Designing a minibinder against a Capnocytophaga YopX domain-containing protein

The target was a YopX protein domain-containing protein from Capnocytophaga.

Target sequence: MSIINKIWKTEEKKLPCTNCIVFGNDNVIILDFVTYYESNTKKSSAEISPLCDTTISSILKYNPCENWVWVDIWNELIADGKQKFVCGEGSYGNEGFVACEDLEGNLIWGMFFDQTNPIAELKIIDNILIGITEHRESQIEINLKDITDIKFIIYDRD

Starting binder sequence: DERYREDLALWKALKKAKRAVDDAMWDVGFDNRDLQALYNFVDREVRETFARLQREEDDDERRRRQ

Co-folded model of the target and the binder:
Amino acid sequence: MSIINKIWKTEEKKLPCTNCIVFGNDNVIILDFVTYYESNTKKSSAEISPLCDTTISSILKYNPCENWVWVDIWNELIADGKQKFVCGEGSYGNEGFVACEDLEGNLIWGMFFDQTNPIAELKIIDNILIGITEHRESQIEINLKDITDIKFIIYDRD
Amino acid sequence: DERYREDLALWKALKKAKRAVDDAMWDVGFDNRDLQALYNFVDREVRETFARLQREEDDDERRRRQ
Repeated sequence: MSIINKIWKTEEKKLPCTNCIVFGNDNVIILDFVTYYESNTKKSSAEISPLCDTTISSILKYNPCENWVWVDIWNELIADGKQKFVCGEGSYGNEGFVACEDLEGNLIWGMFFDQTNPIAELKIIDNILIGITEHRESQIEINLKDITDIKFIIYDRD
Repeated sequence: DERYREDLALWKALKKAKRAVDDAMWDVGFDNRDLQALYNFVDREVRETFARLQREEDDDERRRRQ
């Protein structure tokens, strides 16, 4: 059993404490998550892109302490009887996560985002998994045909 | 044990409080100094409580291995 699945199957579910995609085989893609604010329009936008590849073992080797965020599941969505998607919050209150489990509760992949706020609701539209944040202020969009294709959409308040 | 349960409950309550302050900042504006100070205080309490929880979990795991 992979390191991530040993941890995912504990009482307190955990993900690496960084913007990332972690896979059930301990492969990790580190994500670059950049937020932009345009003062003239008072609009925010964000960009998420792959930064580099690593593994859980490498992360633990170079960062022996405090490598984990604990996540709390707020909601779930079962797709076609094949997979379960879960979402919720991280350890510090302004973070979100989305994860995909097989029907036995093994982690297929998990994503942690340190800037999204909690993700409260999931839906699927045209192979896009959409996670809506707690106060419906933004959404994360994950292309289920290529999960490295991730968008974070911040809504206009006016 | 009892300390762990208390810290777990406190941690969850503090995260909720932090989100409430963040909501207030969305409504009032992110340049309000009083809300910013309150946010920073609650954020620090979240971080300290979580650090205690992690230590309590590590201590319990060490005991189980012995």

All structures and outcomes here were computed, and no binding was measured.

Step 1. The mutation W11L, in the binder's first helix, weakened predicted affinity. The tryptophan had rested against target W70 and S91 and hydrogen-bonded to the S91 backbone. With leucine, which is shorter and has no side-chain donor, the binder could not be placed reliably. The starting design remained the parent sequence.

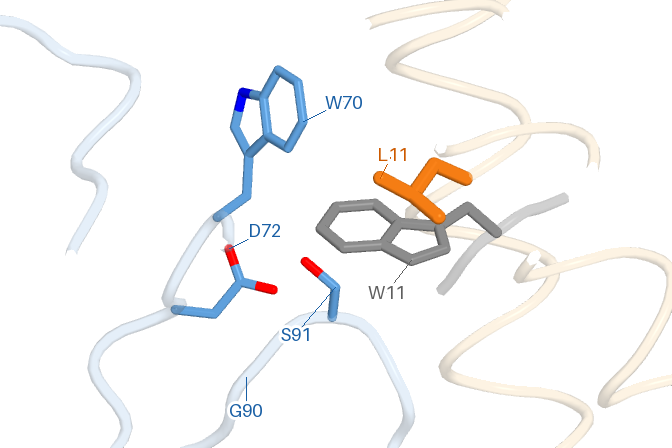
W11L near target W70, D72, G90 and S91, with the old side chain gray, the new one orange and target residues blue. Each close-up shows one of several predicted models, with close polar atoms joined by dashes; the discussion ignores those that don't recur across predictions.

Step 2. After F50A, in the second helix, modelled binding was worse than that of the parent sequence. The phenyl ring had lain against target W70, S91 and Y92, and the alanine variant had no dependable bound position. A methyl group probably left too much of this aromatic patch uncovered. F50 was retained.

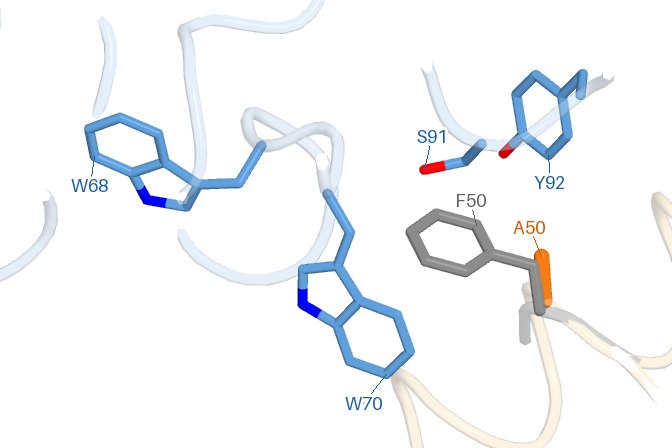
F50A near target W68, W70, S91 and Y92.

Step 3. Once D23F was made in the first helix, the binder was expected to grip more tightly. Aspartate had touched and hydrogen-bonded to target H135; phenylalanine kept the contact without the bond. A nonpolar group may have suited this surface better than a carboxylate near target E137. This variant became the parent sequence.

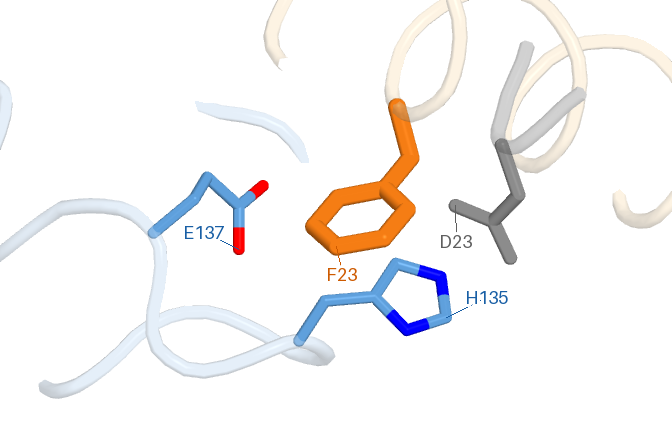
D23F near target H135 and E137.

Step 4. E61R, late in the second helix, left predicted affinity essentially as it was. The glutamate had no persistent partner on the target, and arginine brought a positive charge near target K14 without evident cost. The mutation was not kept.

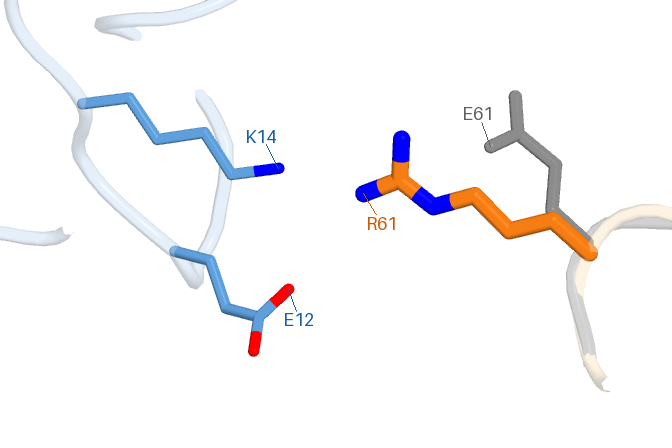
E61R near target E12 and K14.

Step 5. Computed binding after V42I, in the second helix, was on par with that of the parent sequence. Neither side chain engaged the target consistently, so the added carbon apparently had little to offer. A new hydrogen bond from the backbone of binder W26 to target R157 brought no clear gain. V42 stayed.

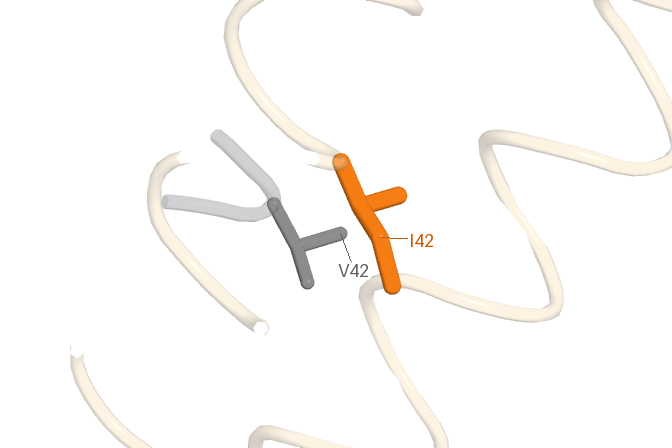
V42I, with no target residue close enough to be drawn.

Step 6. With F30R, in the loop between the helices, the predicted grip tightened. Both residues lay against target Y37 and hydrogen-bonded to it through their own backbone, while binder R19 lost its contact with target G93. These contacts did not explain the gain. The mutation joined D23F in the parent sequence.

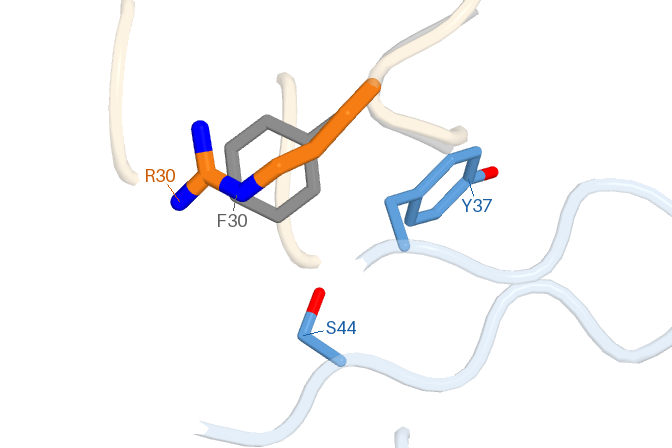
F30R near target Y37 and S44.

Step 7. E57D, in the second helix, made little difference to predicted affinity. Glutamate had touched target W70 and formed a salt bridge with target K14, while lying near the negative charge of target E12. The shorter aspartate kept only the W70 contact, so lost attraction and relieved repulsion may have offset each other. E57 was retained.

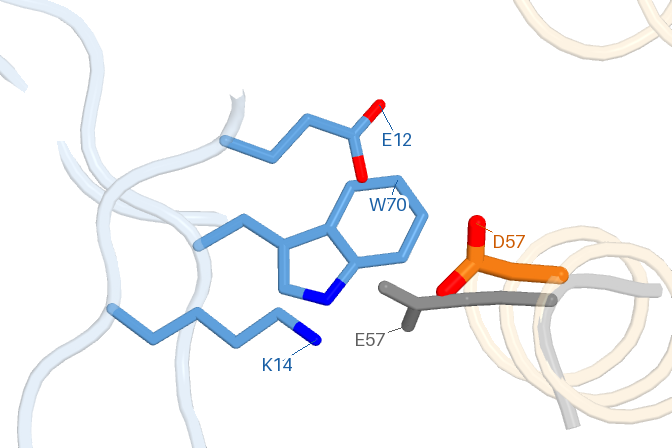
E57D near target E12, K14 and W70.

Step 8. Modelled binding after F50Y was poorer than that of the parent sequence. Tyrosine preserved the contacts with target W70, S91 and Y92 and even added a hydrogen bond to S91. That bond may not have repaid the cost of stripping water from the hydroxyl. Together with F50A, this suggested a site suited to a large, wholly nonpolar side chain, and F50 stayed.

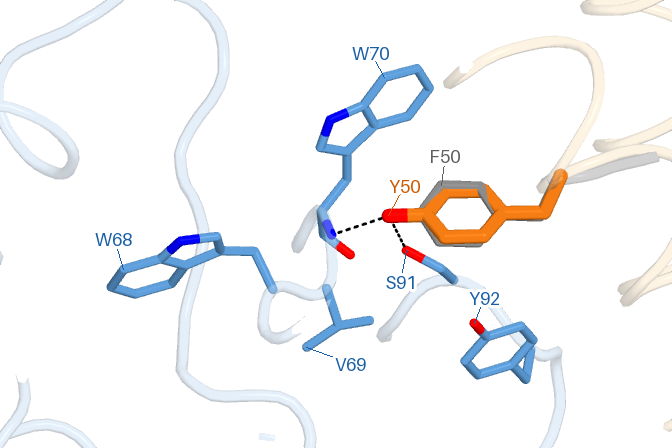
F50Y near target W68, V69, W70, S91 and Y92.

Step 9. Once K18Y was made in the first helix, the binder was predicted to hold the target far more loosely. Lysine had lain along target Y92 and N94, hydrogen-bonding to N94 and the Y92 backbone. Tyrosine touched target G93 and N94 but made neither bond, although binder K15 gained contact with target E89. A rigid ring apparently could not replace a flexible amine on this loop. The mutation was discarded.

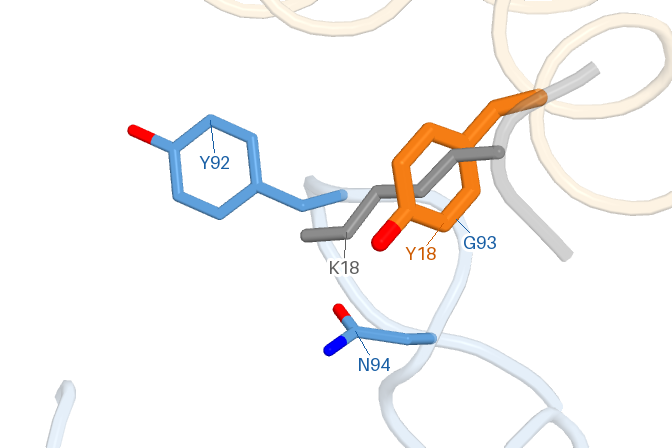
K18Y near target Y92, G93 and N94.

Step 10. K15L, also in the first helix, greatly weakened predicted affinity. Lysine had formed a salt bridge with target E89, hydrogen-bonded to the target G90 backbone and run alongside S91, Y92 and G93. The leucine variant yielded no trustworthy complex, probably because hydrocarbon alone could not satisfy these polar partners. K15 was retained.

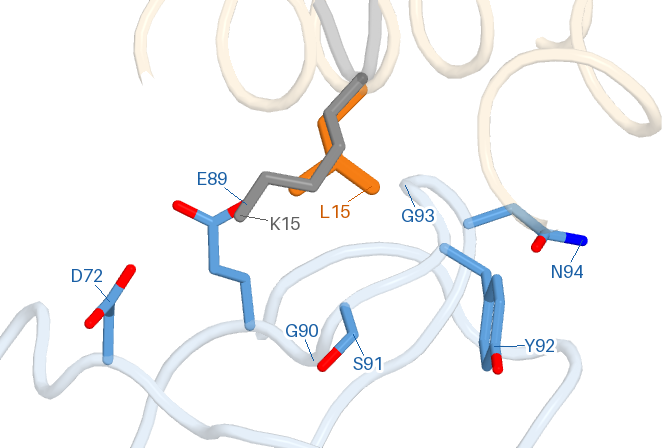
K15L, laid onto the earlier design's pose, near target D72, E89, G90, S91, Y92, G93 and N94.

Step 11. Computed binding after D27K, near the end of the first helix, was better than that of the parent sequence. Both residues hydrogen-bonded to target R157 through their own backbone; a salt bridge between D27 and R157 in the starting design was already absent from the parent. Elsewhere, binder R19 regained target G93 and binder W26 came against target Y155, so the benefit may have been indirect. The mutation was carried forward.

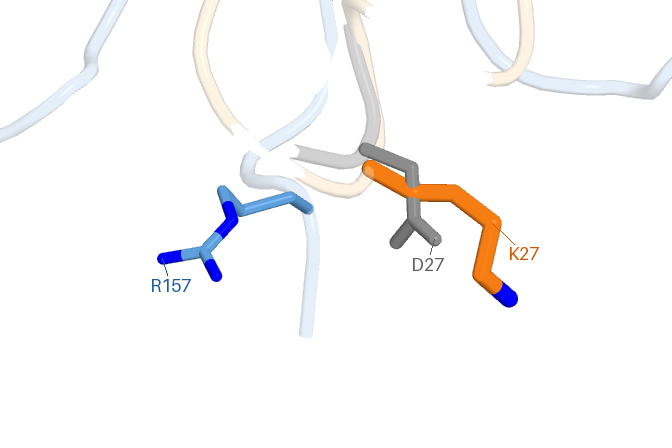
D27K near target R157.

Step 12. When E57D was made in the new parent sequence, the expected grip was about as tight as before. Aspartate again kept the contact with target W70 and lost the salt bridge with K14, but this time it lay near the like charge of target E12. The bridge therefore seemed dispensable even without any relief of repulsion. E57 stayed.

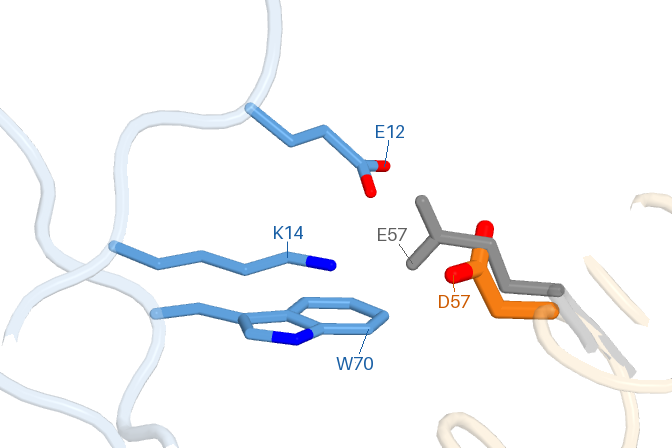
E57D beside target E12, K14 and W70.

Step 13. W26L, in the first helix, lowered predicted affinity. The indole had spanned target E137, Y155 and R157 and hydrogen-bonded to the Y155 backbone, whereas leucine reached only E137. Both the ring's breadth and its donor probably contributed, though this mutation could not separate them. W26 was retained.

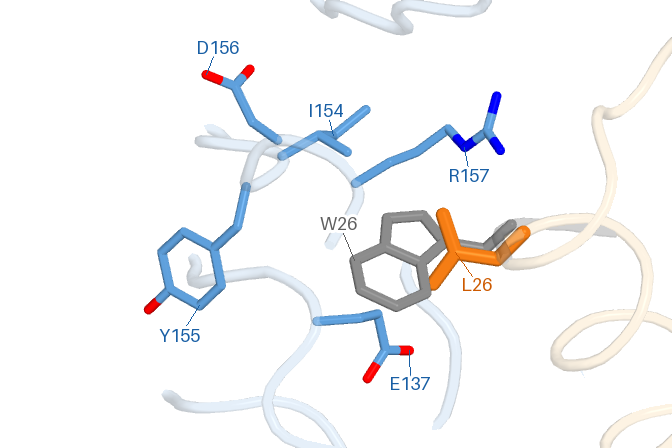
W26L near target E137, I154, Y155, D156 and R157.

Step 14. Modelled binding after E61R, now in the current parent sequence, was comparable to that without it. As before, arginine approached the positive charge of target K14, where glutamate had made no lasting contact. The position appeared peripheral, and the mutation was set aside.

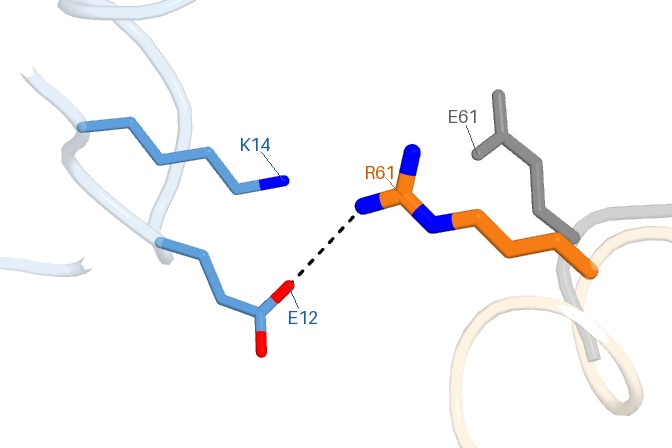
E61R beside target E12 and K14.

Step 15. With F23L, the binder was predicted to grip about as tightly as the parent sequence. Phenylalanine had touched target H135 and E137, and leucine touched only H135, while binder R19 gained a hydrogen bond to the target G93 backbone. The earlier gain over aspartate thus seemed not to require an aromatic ring. F23 stayed.

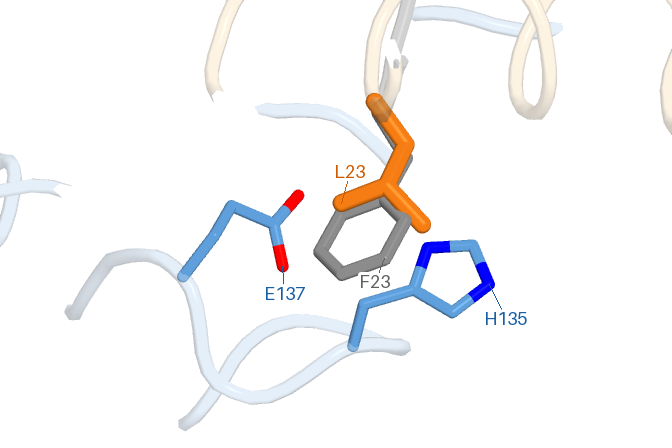
F23L near target H135 and E137.

Step 16. W11M left predicted affinity roughly unchanged. Methionine only grazed target S91, giving up tryptophan's contact with W70 and its hydrogen bond to the S91 backbone. Binder K15 lost its interactions with target G90 and S91, and binder Y39 its bond to target N94, while binder R19 gained a bond to the G93 backbone. The contacts did not explain why methionine was tolerated when leucine, in an earlier parent, was not. W11 was retained.

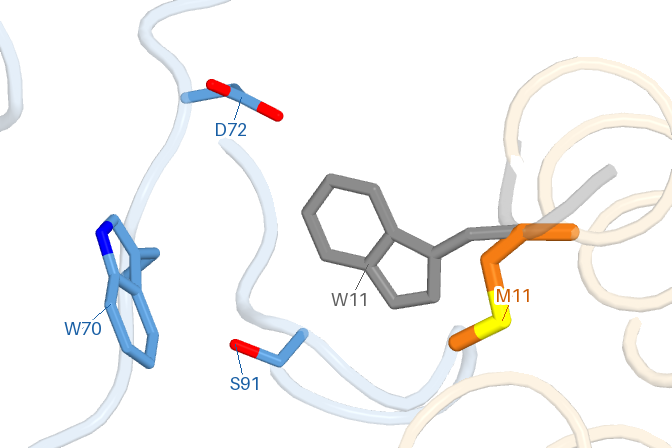
W11M near target W70, D72 and S91.

Step 17. Computed binding after K27Q was level with that of the parent sequence. The hydrogen bond to target R157 persisted, as it came from the binder's backbone. Since neutral glutamine served as well as lysine, the gain from D27K probably owed more to removing aspartate than to adding positive charge. K27 stayed.

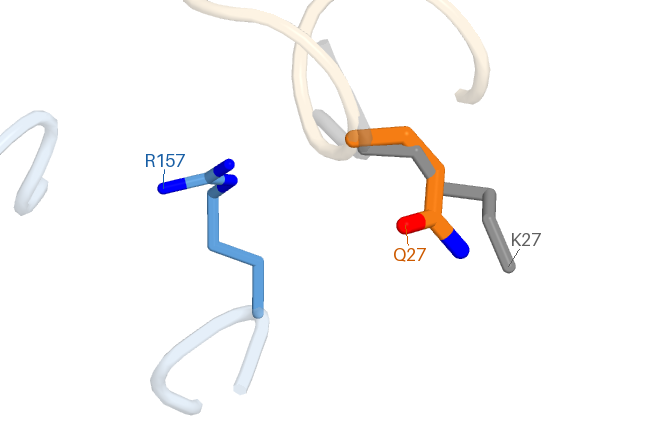
K27Q near target R157.

The best design carried D23F, D27K and F30R. It had a confidently modelled interface and was predicted to bind far better than the starting design.

Final binder sequence: DERYREDLALWKALKKAKRAVDFAMWKVGRDNRDLQALYNFVDREVRETFARLQREEDDDERRRRQ

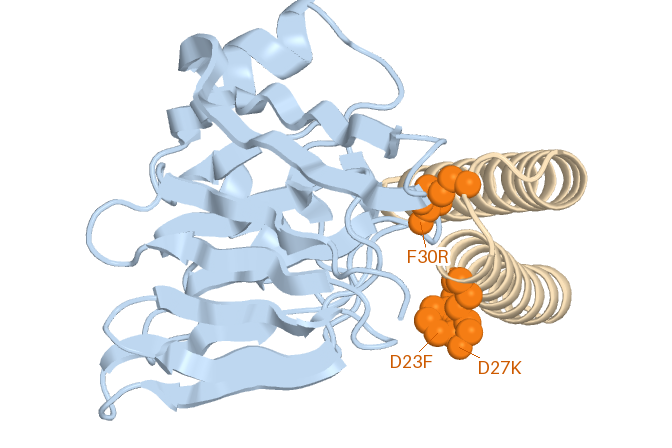
The whole final complex, with the target pale blue, the binder pale orange and side chains differing from the start as orange spheres.

For this target, the predictions favored above all lysines at binder positions 15 and 18, supplying flexible donors to the target loop from E89 to N94, with K15 also pairing with target D72 and E89. They favored phenylalanine at 50 against target W70, S91 and Y92, and tryptophan at 26 across target E137, Y155 and R157. Position 11 accepted tryptophan or methionine. Binder R19, salt-bridged to target E89 and E134, also lay in the interface but was never varied.

Further along the first helix and into the loop, the predictions favored phenylalanine or leucine at 23 beside target H135, lysine or glutamine at 27, and arginine over phenylalanine at 30. Binder positions 42, 57 and 61 were indifferent to the mutations tried. The residues to avoid, by the same predictions, were leucine at 11, 15 or 26, tyrosine at 18, alanine or tyrosine at 50, and aspartate at 23 or 27.